The target was single-stranded DNA-binding protein from Hydrogenophaga sp.

Target sequence: MNNVIVIQRHAHLAGAVKLEFVKGREGQLARAVLTAISNQYRGRGEEREERSIAIRWTLWGTQAEHAAEYLGKGSHVNLLGRVHNTQYQDSEGREVHGLEFTAEDIDYLDSKAKREARRARHSAHSAHNQARSKRQPAHA

Starting antibody Fv, with heavy and light chains each numbered sequentially: VH: QVQLQQSDAELVKPGASVKISCKASGYTNPVIFIHWAKQKPEQGLEWIGYIVLQFGVTKYNEKFKGKATLTADKSSSTAYMQLNSLTSEDSAVYFCKRGIKSHWGQGTTLTVSS VL: DIQMTQSPASLSVSVGETVTITCRASENVNRNVAWYQQKQGKSPQLLVYAAKNLGDGVPSRFSGSGSGTQYSLKINSLQSEDFGSYYCQHHNSHPRTFGGGTRLEIK

Here is the predicted structure of the unmutated complex.
Amino acid sequence: MNNVIVIQRHAHLAGAVKLEFVKGREGQLARAVLTAISNQYRGRGEEREERSIAIRWTLWGTQAEHAAEYLGKGSHVNLLGRVHNTQYQDSEGREVHGLEFTAEDIDYLDSKAKREARRARHSAHSAHNQARSKRQPAHA
Amino acid sequence: QVQLQQSDAELVKPGASVKISCKASGYTNPVIFIHWAKQKPEQGLEWIGYIVLQFGVTKYNEKFKGKATLTADKSSSTAYMQLNSLTSEDSAVYFCKRGIKSHWGQGTTLTVSS
Amino acid sequence: DIQMTQSPASLSVSVGETVTITCRASENVNRNVAWYQQKQGKSPQLLVYAAKNLGDGVPSRFSGSGSGTQYSLKINSLQSEDFGSYYCQHHNSHPRTFGGGTRLEIK
């Protein structure tokens, strides 16, 4: 039983879903990785700040297949899942500790009209992406 | 414009094999799932399986293992479904479909007649 | 295998009426349900994916809803072009099973 539940609401994918197939008990198992960006507000009134929160989600099985089939840069989602500690050694043998977020449920919020409008705005903008510091859910 | 073009209708004898093609064009996604479905006259759709063009990975409905074999040619963006040991129960329209949000191919009618 | 029990099997209605078609999954499919429309002699066309999301170009008179094992497609103010067959499909697990279909006919 997981005692830590993570919910990321109104997030947008930072890029394409990265899909791979790994060895599982019953043959090839789909694994997908995506980065979802959501905004967080701190303070109040005119002093309110917007900060971006990026979470790298791992998906497995049919959830991974679905993500690869329907999502892309800028896709709008809610995500619910769990987190656990990770530990591995880097190429220099140093111990690295981190967190892995595994999605258990994805609520798809996007439509073609919204994706097309976001893509049009993205094509028109050449400036460096500042999605981490702005309310720009539309950048794919 | 994404399009799926299937091969022409087939009329074959029982016991034969047939290979149906599905050529994908106009796609921009780096990974493409091609699903196959069977529809008997009037109604009744059955999912056969999928192949991922870029990886060659397949998944099958257990009912169709041994009957259908899915393959792909990455260079031509074409998926194939071979159906073996045909009987009258295999007479149907067969569709390919790209992903959940994409259009279906036009269908390939297979008639198995003695 | 997860079965999708679709009802009704057929329905006679008039233009302008509102229709609801239902699918019951034999187990939880976690909103992984798609709806398709198929006109006679044509390929199926996507209406709804992930239970509630309209496909590209689908008129807003169509809507999907549901969770767990119970899912519905609603068509408000039917138009003459809406008559045909409708199918649900789950894509929660393999195999990705279809419902038996609903023929929507003009009264």

Every structure here, and every gain, loss or tie, was computed rather than measured.

## Design 1: light 50 and 92

Swapping light alanine 50 to phenylalanine and light asparagine 92 to lysine likely favored complex formation. Alanine had touched only the target's Tyr108, while the larger ring also reached His66. Lys92 kept the backbone hydrogen bond to target Thr62. Better aromatic packing may have outweighed a few contacts lost nearby, though neither swap was tested alone. Both went into the running best.

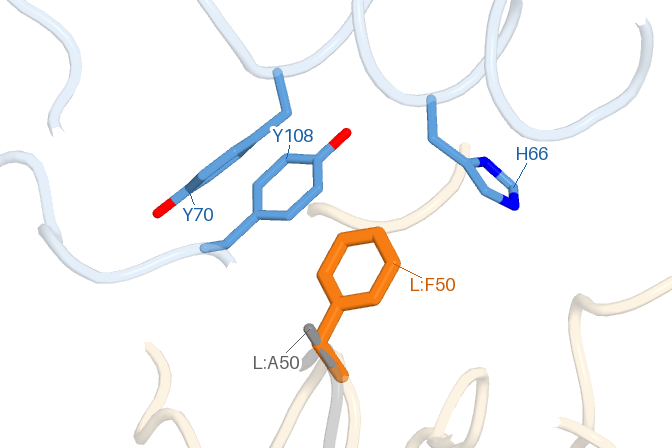
Light alanine 50 to phenylalanine, old side chain gray and new orange, with target His66, Tyr70 and Tyr108 in blue. Dashes in these pictures mark polar contacts in a single prediction; the discussion ignores those that don't recur across predictions.

## Design 2: heavy 57

The binder bearing heavy valine 57 to threonine was predicted to perform like the running best. Threonine has nearly valine's shape, and it rested against the same target residues, Phe21 and Gln28. Valine stayed.

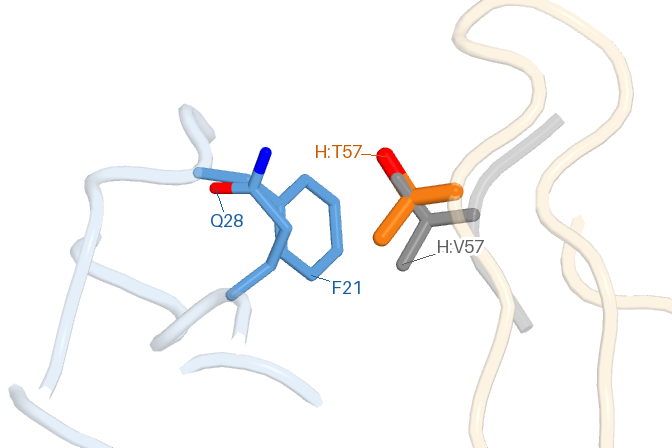
Heavy valine 57 to threonine, beside target Phe21 and Gln28.

## Design 3: heavy 31 and light 93

After heavy valine 31 to leucine and light serine 93 to glycine, predicted affinity was reduced. Position 31 still leaned on target Leu19, and position 93 still just grazed target Thr62, so the contacts did not explain the loss. Neither swap was kept.

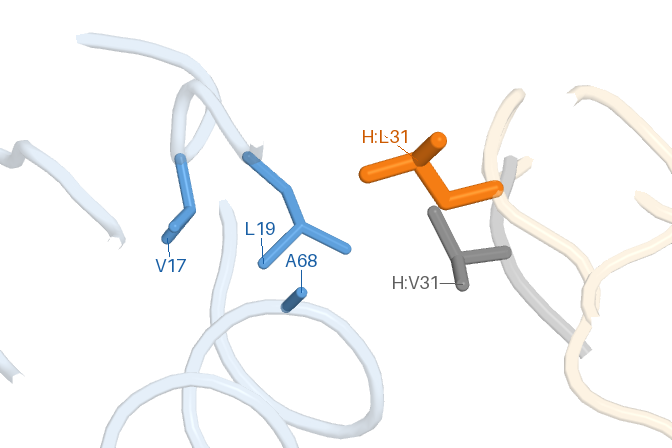
Heavy valine 31 to leucine, with target Val17, Leu19 and Ala68.

## Design 4: heavy 33 and light 30

On this prediction, heavy phenylalanine 33 to tyrosine with light asparagine 30 to valine made binding weaker. Phenylalanine had lain against the target's Leu19, Phe21, Glu65 and Glu69, and tyrosine lost Phe21. Valine could not make asparagine's hydrogen bond to target Asp105, and heavy Arg98 lost its salt bridge to target Glu69. Either swap could have been responsible, and both were dropped.

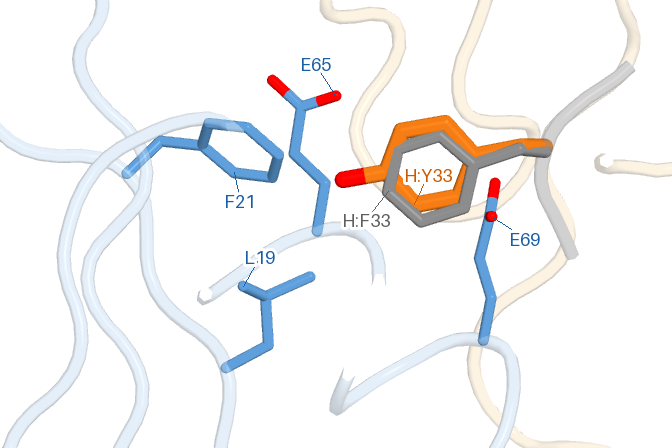
Heavy phenylalanine 33 to tyrosine, among target Leu19, Phe21, Glu65 and Glu69.

## Design 5: heavy 33 and light 50

Built into the running best, heavy phenylalanine 33 to methionine and light phenylalanine 50 to isoleucine greatly loosened modelled binding. Of four target partners, methionine kept only Glu65, while isoleucine held target Tyr108 and traded His66 for Tyr70. The binder shifted, and heavy Asn29, Arg98 and Gly99 all let go of target Glu69. The flat rings may have been helping to seat the binder, and both stayed.

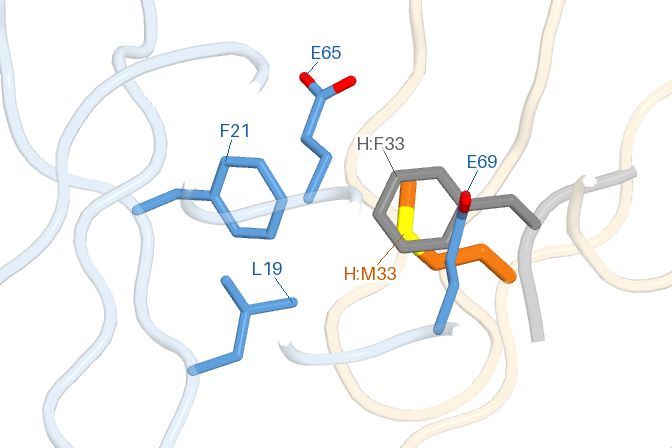
Heavy phenylalanine 33 to methionine, with target Leu19, Phe21, Glu65 and Glu69.

## Design 6: heavy 33

With the running best as the baseline, heavy phenylalanine 33 to tryptophan kept computed affinity level. Tryptophan covered the target's Leu19, Glu65 and Glu69 but missed Phe21. The same polar links to Glu69 vanished as in design 5, suggesting that their loss alone had not caused that steep fall. The swap was not adopted.

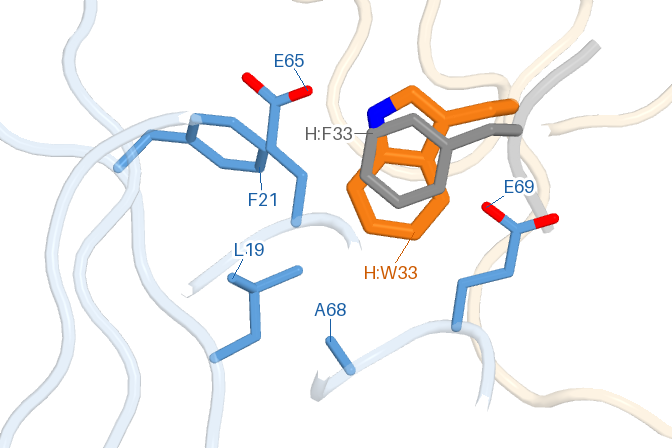
Heavy phenylalanine 33 to tryptophan, with target Leu19, Phe21, Glu65, Ala68 and Glu69.

## Design 7: heavy 55

Heavy phenylalanine 55 to arginine likely left complex formation about as it was. Hydrophobic contact with the target's Leu19 and Phe21 gave way to a hydrogen bond to the Leu19 backbone, perhaps a roughly even trade. The running best stood.

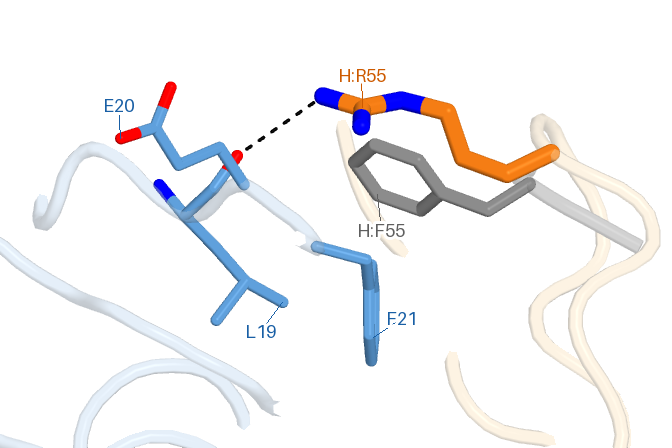
Heavy phenylalanine 55 to arginine, near target Leu19, Glu20 and Phe21.

## Design 8: heavy 99 and light 49

The binder bearing heavy glycine 99 to alanine and light tyrosine 49 to arginine was predicted to underperform the running best. Alanine pressed against the target's Glu69 and Tyr70 but lacked glycine's backbone hydrogen bond to Glu69. Arginine still touched Tyr70, lost the hydrogen bond to it, and brought a positive charge close to target Arg115. Repulsion plausibly contributed, and the pair was discarded.

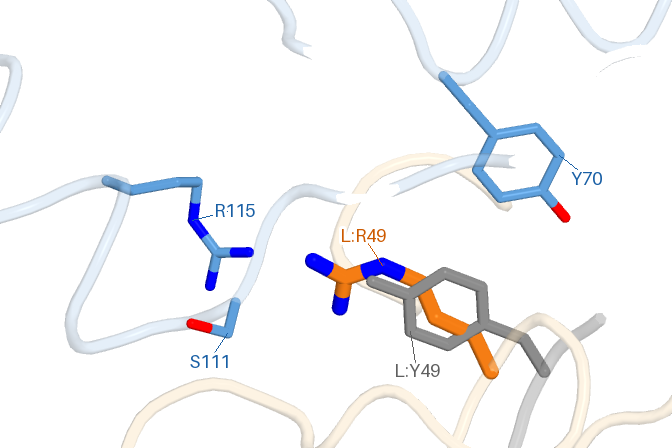
Light tyrosine 49 to arginine, with target Tyr70, Ser111 and Arg115.

## Design 9: light 50

Expected affinity after light phenylalanine 50 to tyrosine was lower. Tyrosine made hydrogen bonds to the target's Asp105 and Ile106 backbone and nestled against Ile106, but it left His66 and Tyr108, and the binder moved. The new bonds apparently did not repay the lost aromatic packing. Phenylalanine stayed.

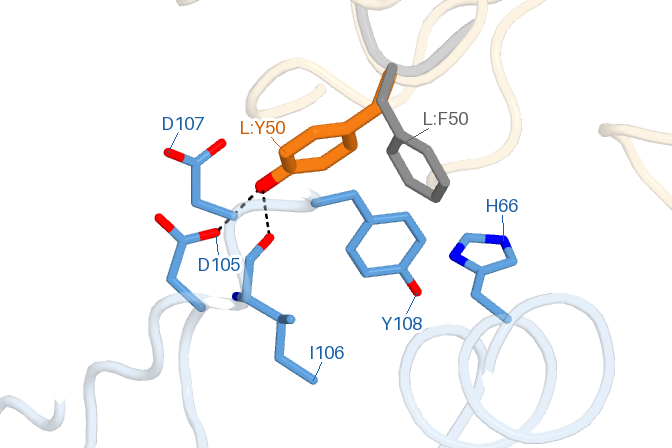
Light phenylalanine 50 to tyrosine, with target His66, Asp105, Ile106, Asp107 and Tyr108.

## Design 10: heavy 33 and 99

On this prediction, heavy phenylalanine 33 to aspartate with heavy glycine 99 to glutamate made binding far weaker. The binder could not be placed reliably, so its new contacts were unknown. Both original residues had touched target Glu69, and the ring had also met Glu65. Removing that ring and adding two acids beside those glutamates probably combined lost packing with repulsion. Neither swap survived.

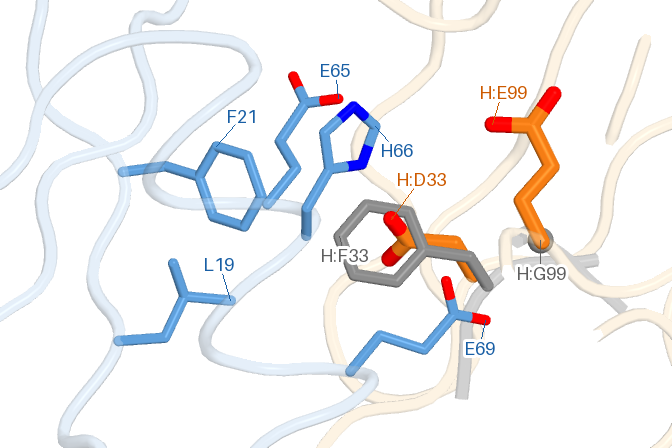
Heavy phenylalanine 33 to aspartate and glycine 99 to glutamate, laid onto the earlier design's pose, with target Leu19, Phe21, Glu65, His66 and Glu69.

## Design 11: light 91 and 96

Introduced into the running best, light histidine 91 to glutamine and light arginine 96 to phenylalanine tightened predicted binding. Glutamine kept the backbone hydrogen bond to target His66 without histidine's packing there. Phenylalanine gave up arginine's salt bridge to target Glu65 and settled against Thr62 and His66. Elsewhere, light Asp56 gained a salt bridge to target Arg115, while heavy Asn29 and Arg98 released target Glu69. A ring on this helical surface may have been worth more than a charge pair, but the credit belonged to the swaps jointly. Both were carried forward.

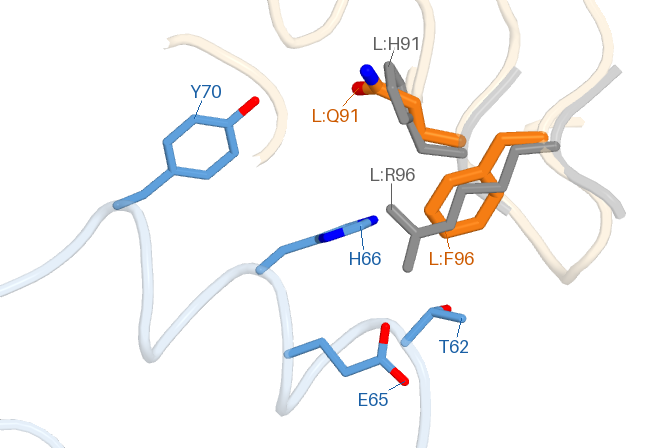
Light arginine 96 to phenylalanine and histidine 91 to glutamine, with target Thr62, Glu65, His66 and Tyr70.

## Design 12: light 49

Relative to that running best, light tyrosine 49 to leucine raised computed affinity. This framework position kept its contact with target Tyr70 and lost a hydrogen bond to target Arg115. Meanwhile, heavy Ile100 gained packing and a backbone hydrogen bond with target Glu69, and light Phe50 picked up target His66. The smaller side chain may have let its neighbors settle closer. Leucine joined the running best.

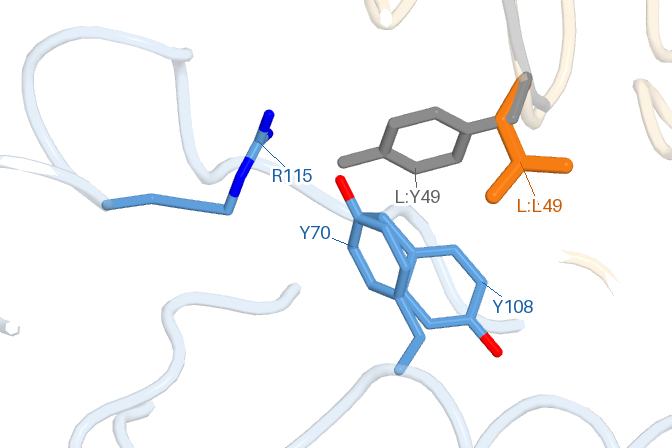
Light tyrosine 49 to leucine, beside target Tyr70, Tyr108 and Arg115.

## Design 13: heavy 57

In this new background, heavy valine 57 to threonine likely left complex formation essentially unaffected. Both residues again touched the target's Phe21 and Gln28, suggesting that shape mattered more here than polarity. Valine remained.

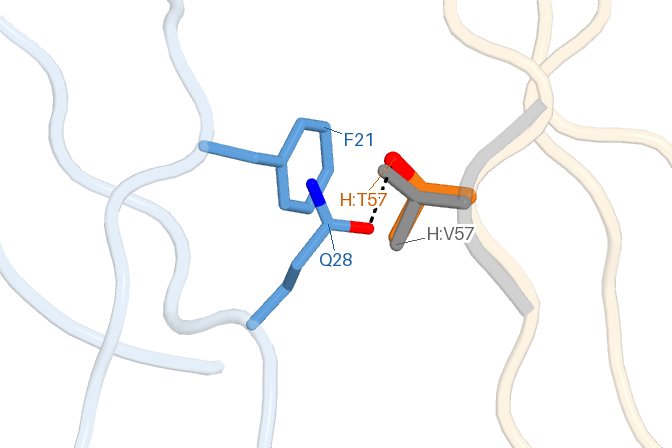
Heavy valine 57 to threonine, with target Phe21 and Gln28.

## Design 14: heavy 57 and light 50

The binder bearing heavy valine 57 to asparagine and light phenylalanine 50 to alanine fell short of the running best in predicted binding. Asparagine held target Phe21 but lost Gln28. Alanine, the starting residue, reached only target Tyr108, where the ring had also spanned His66 and Tyr70. That fitted the earlier evidence for phenylalanine, though asparagine may have shared the blame. Both swaps were set aside.

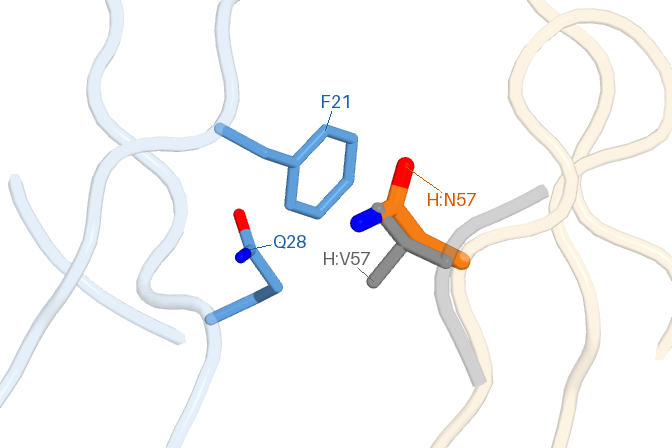
Heavy valine 57 to asparagine, near target Phe21 and Gln28.

## Design 15: heavy 33 and 57

Modelled affinity after heavy phenylalanine 33 to tryptophan and heavy valine 57 to threonine was about unchanged. Threonine added a hydrogen bond to target Gln28, but tryptophan again missed target Phe21, and heavy Val31 came off target Leu19. Two separately neutral swaps were neutral together too, and neither was kept.

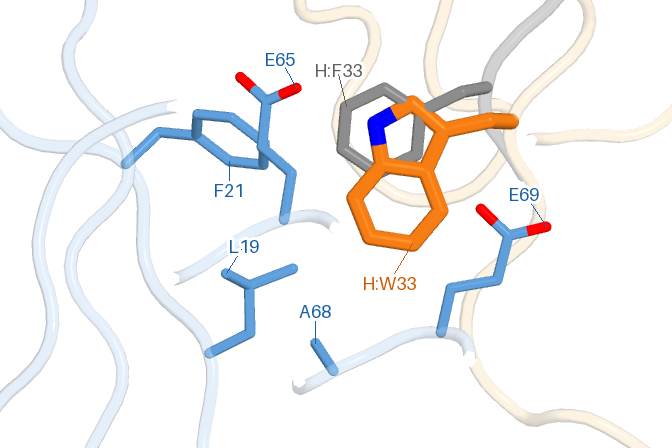
Heavy phenylalanine 33 to tryptophan, among target Leu19, Phe21, Glu65, Ala68 and Glu69.

## Design 16: heavy 29 and light 30

On this prediction, heavy asparagine 29 to glutamate with light asparagine 30 to isoleucine made little difference to binding. Glutamate lost the hydrogen bond to the target's Glu69 backbone and found no lasting partner. Isoleucine replaced a hydrogen bond to target Asp105 with simple packing. Neither bond seemed essential, and the running best stood.

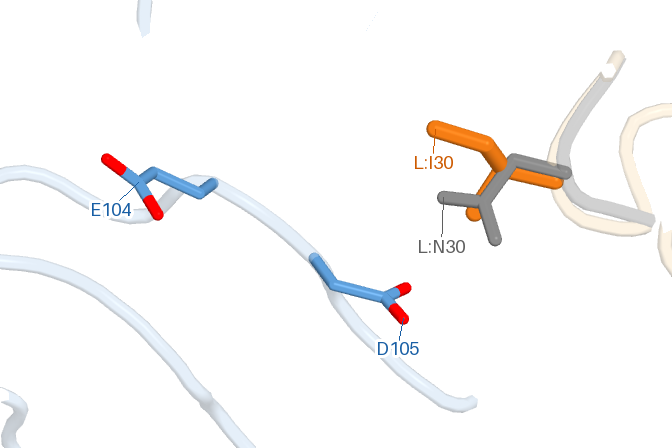
Light asparagine 30 to isoleucine, beside target Glu104 and Asp105.

## What the predictions favored

The overall best was design 12, predicted to bind far better than the start. Its changes all lay in the light chain: Leu49, Phe50, Gln91, Lys92 and Phe96.

Final sequence: VH: QVQLQQSDAELVKPGASVKISCKASGYTNPVIFIHWAKQKPEQGLEWIGYIVLQFGVTKYNEKFKGKATLTADKSSSTAYMQLNSLTSEDSAVYFCKRGIKSHWGQGTTLTVSS VL: DIQMTQSPASLSVSVGETVTITCRASENVNRNVAWYQQKQGKSPQLLVLFAKNLGDGVPSRFSGSGSGTQYSLKINSLQSEDFGSYYCQHQKSHPFTFGGGTRLEIK

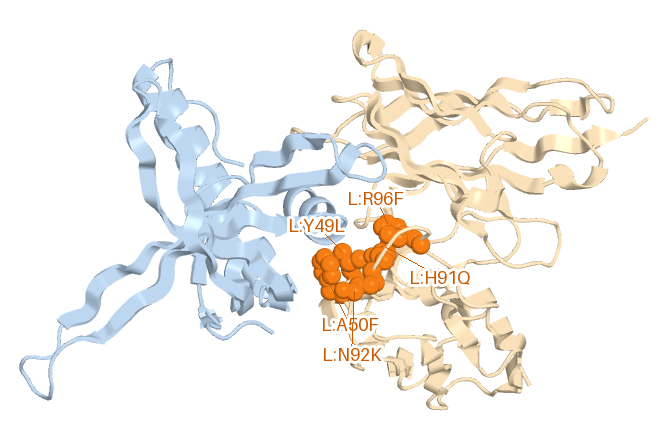
The final complex, target pale blue and binder pale orange, with side chains that differ from the start as orange spheres.

The predictions favored hydrophobic cover over the target's Thr62, His66, Tyr70 and Tyr108. That meant leucine at light 49, phenylalanine at light 50, and phenylalanine at light 96 paired with glutamine at light 91. Toward the target's Leu19, Glu65 and Glu69, they favored phenylalanine or tryptophan at heavy 33. Beside target Phe21 and Gln28, a small branched residue, valine or threonine, suited heavy 57.

Polar contacts surrounded this packing, although their worth was never tested directly. Light Arg31, Lys52 and Asp56 paired with target Asp105, Asp107 and Arg115, respectively, and heavy Tyr50 and light His94 made hydrogen bonds to target Glu65.

The clearest thing to avoid was tyrosine at light 50, despite its added hydrogen bonds. With less certainty, since the swaps came in pairs, the predictions also disfavored acids facing target Glu65 and Glu69, a positive charge beside target Arg115, and giving up the rings at heavy 33 and light 50.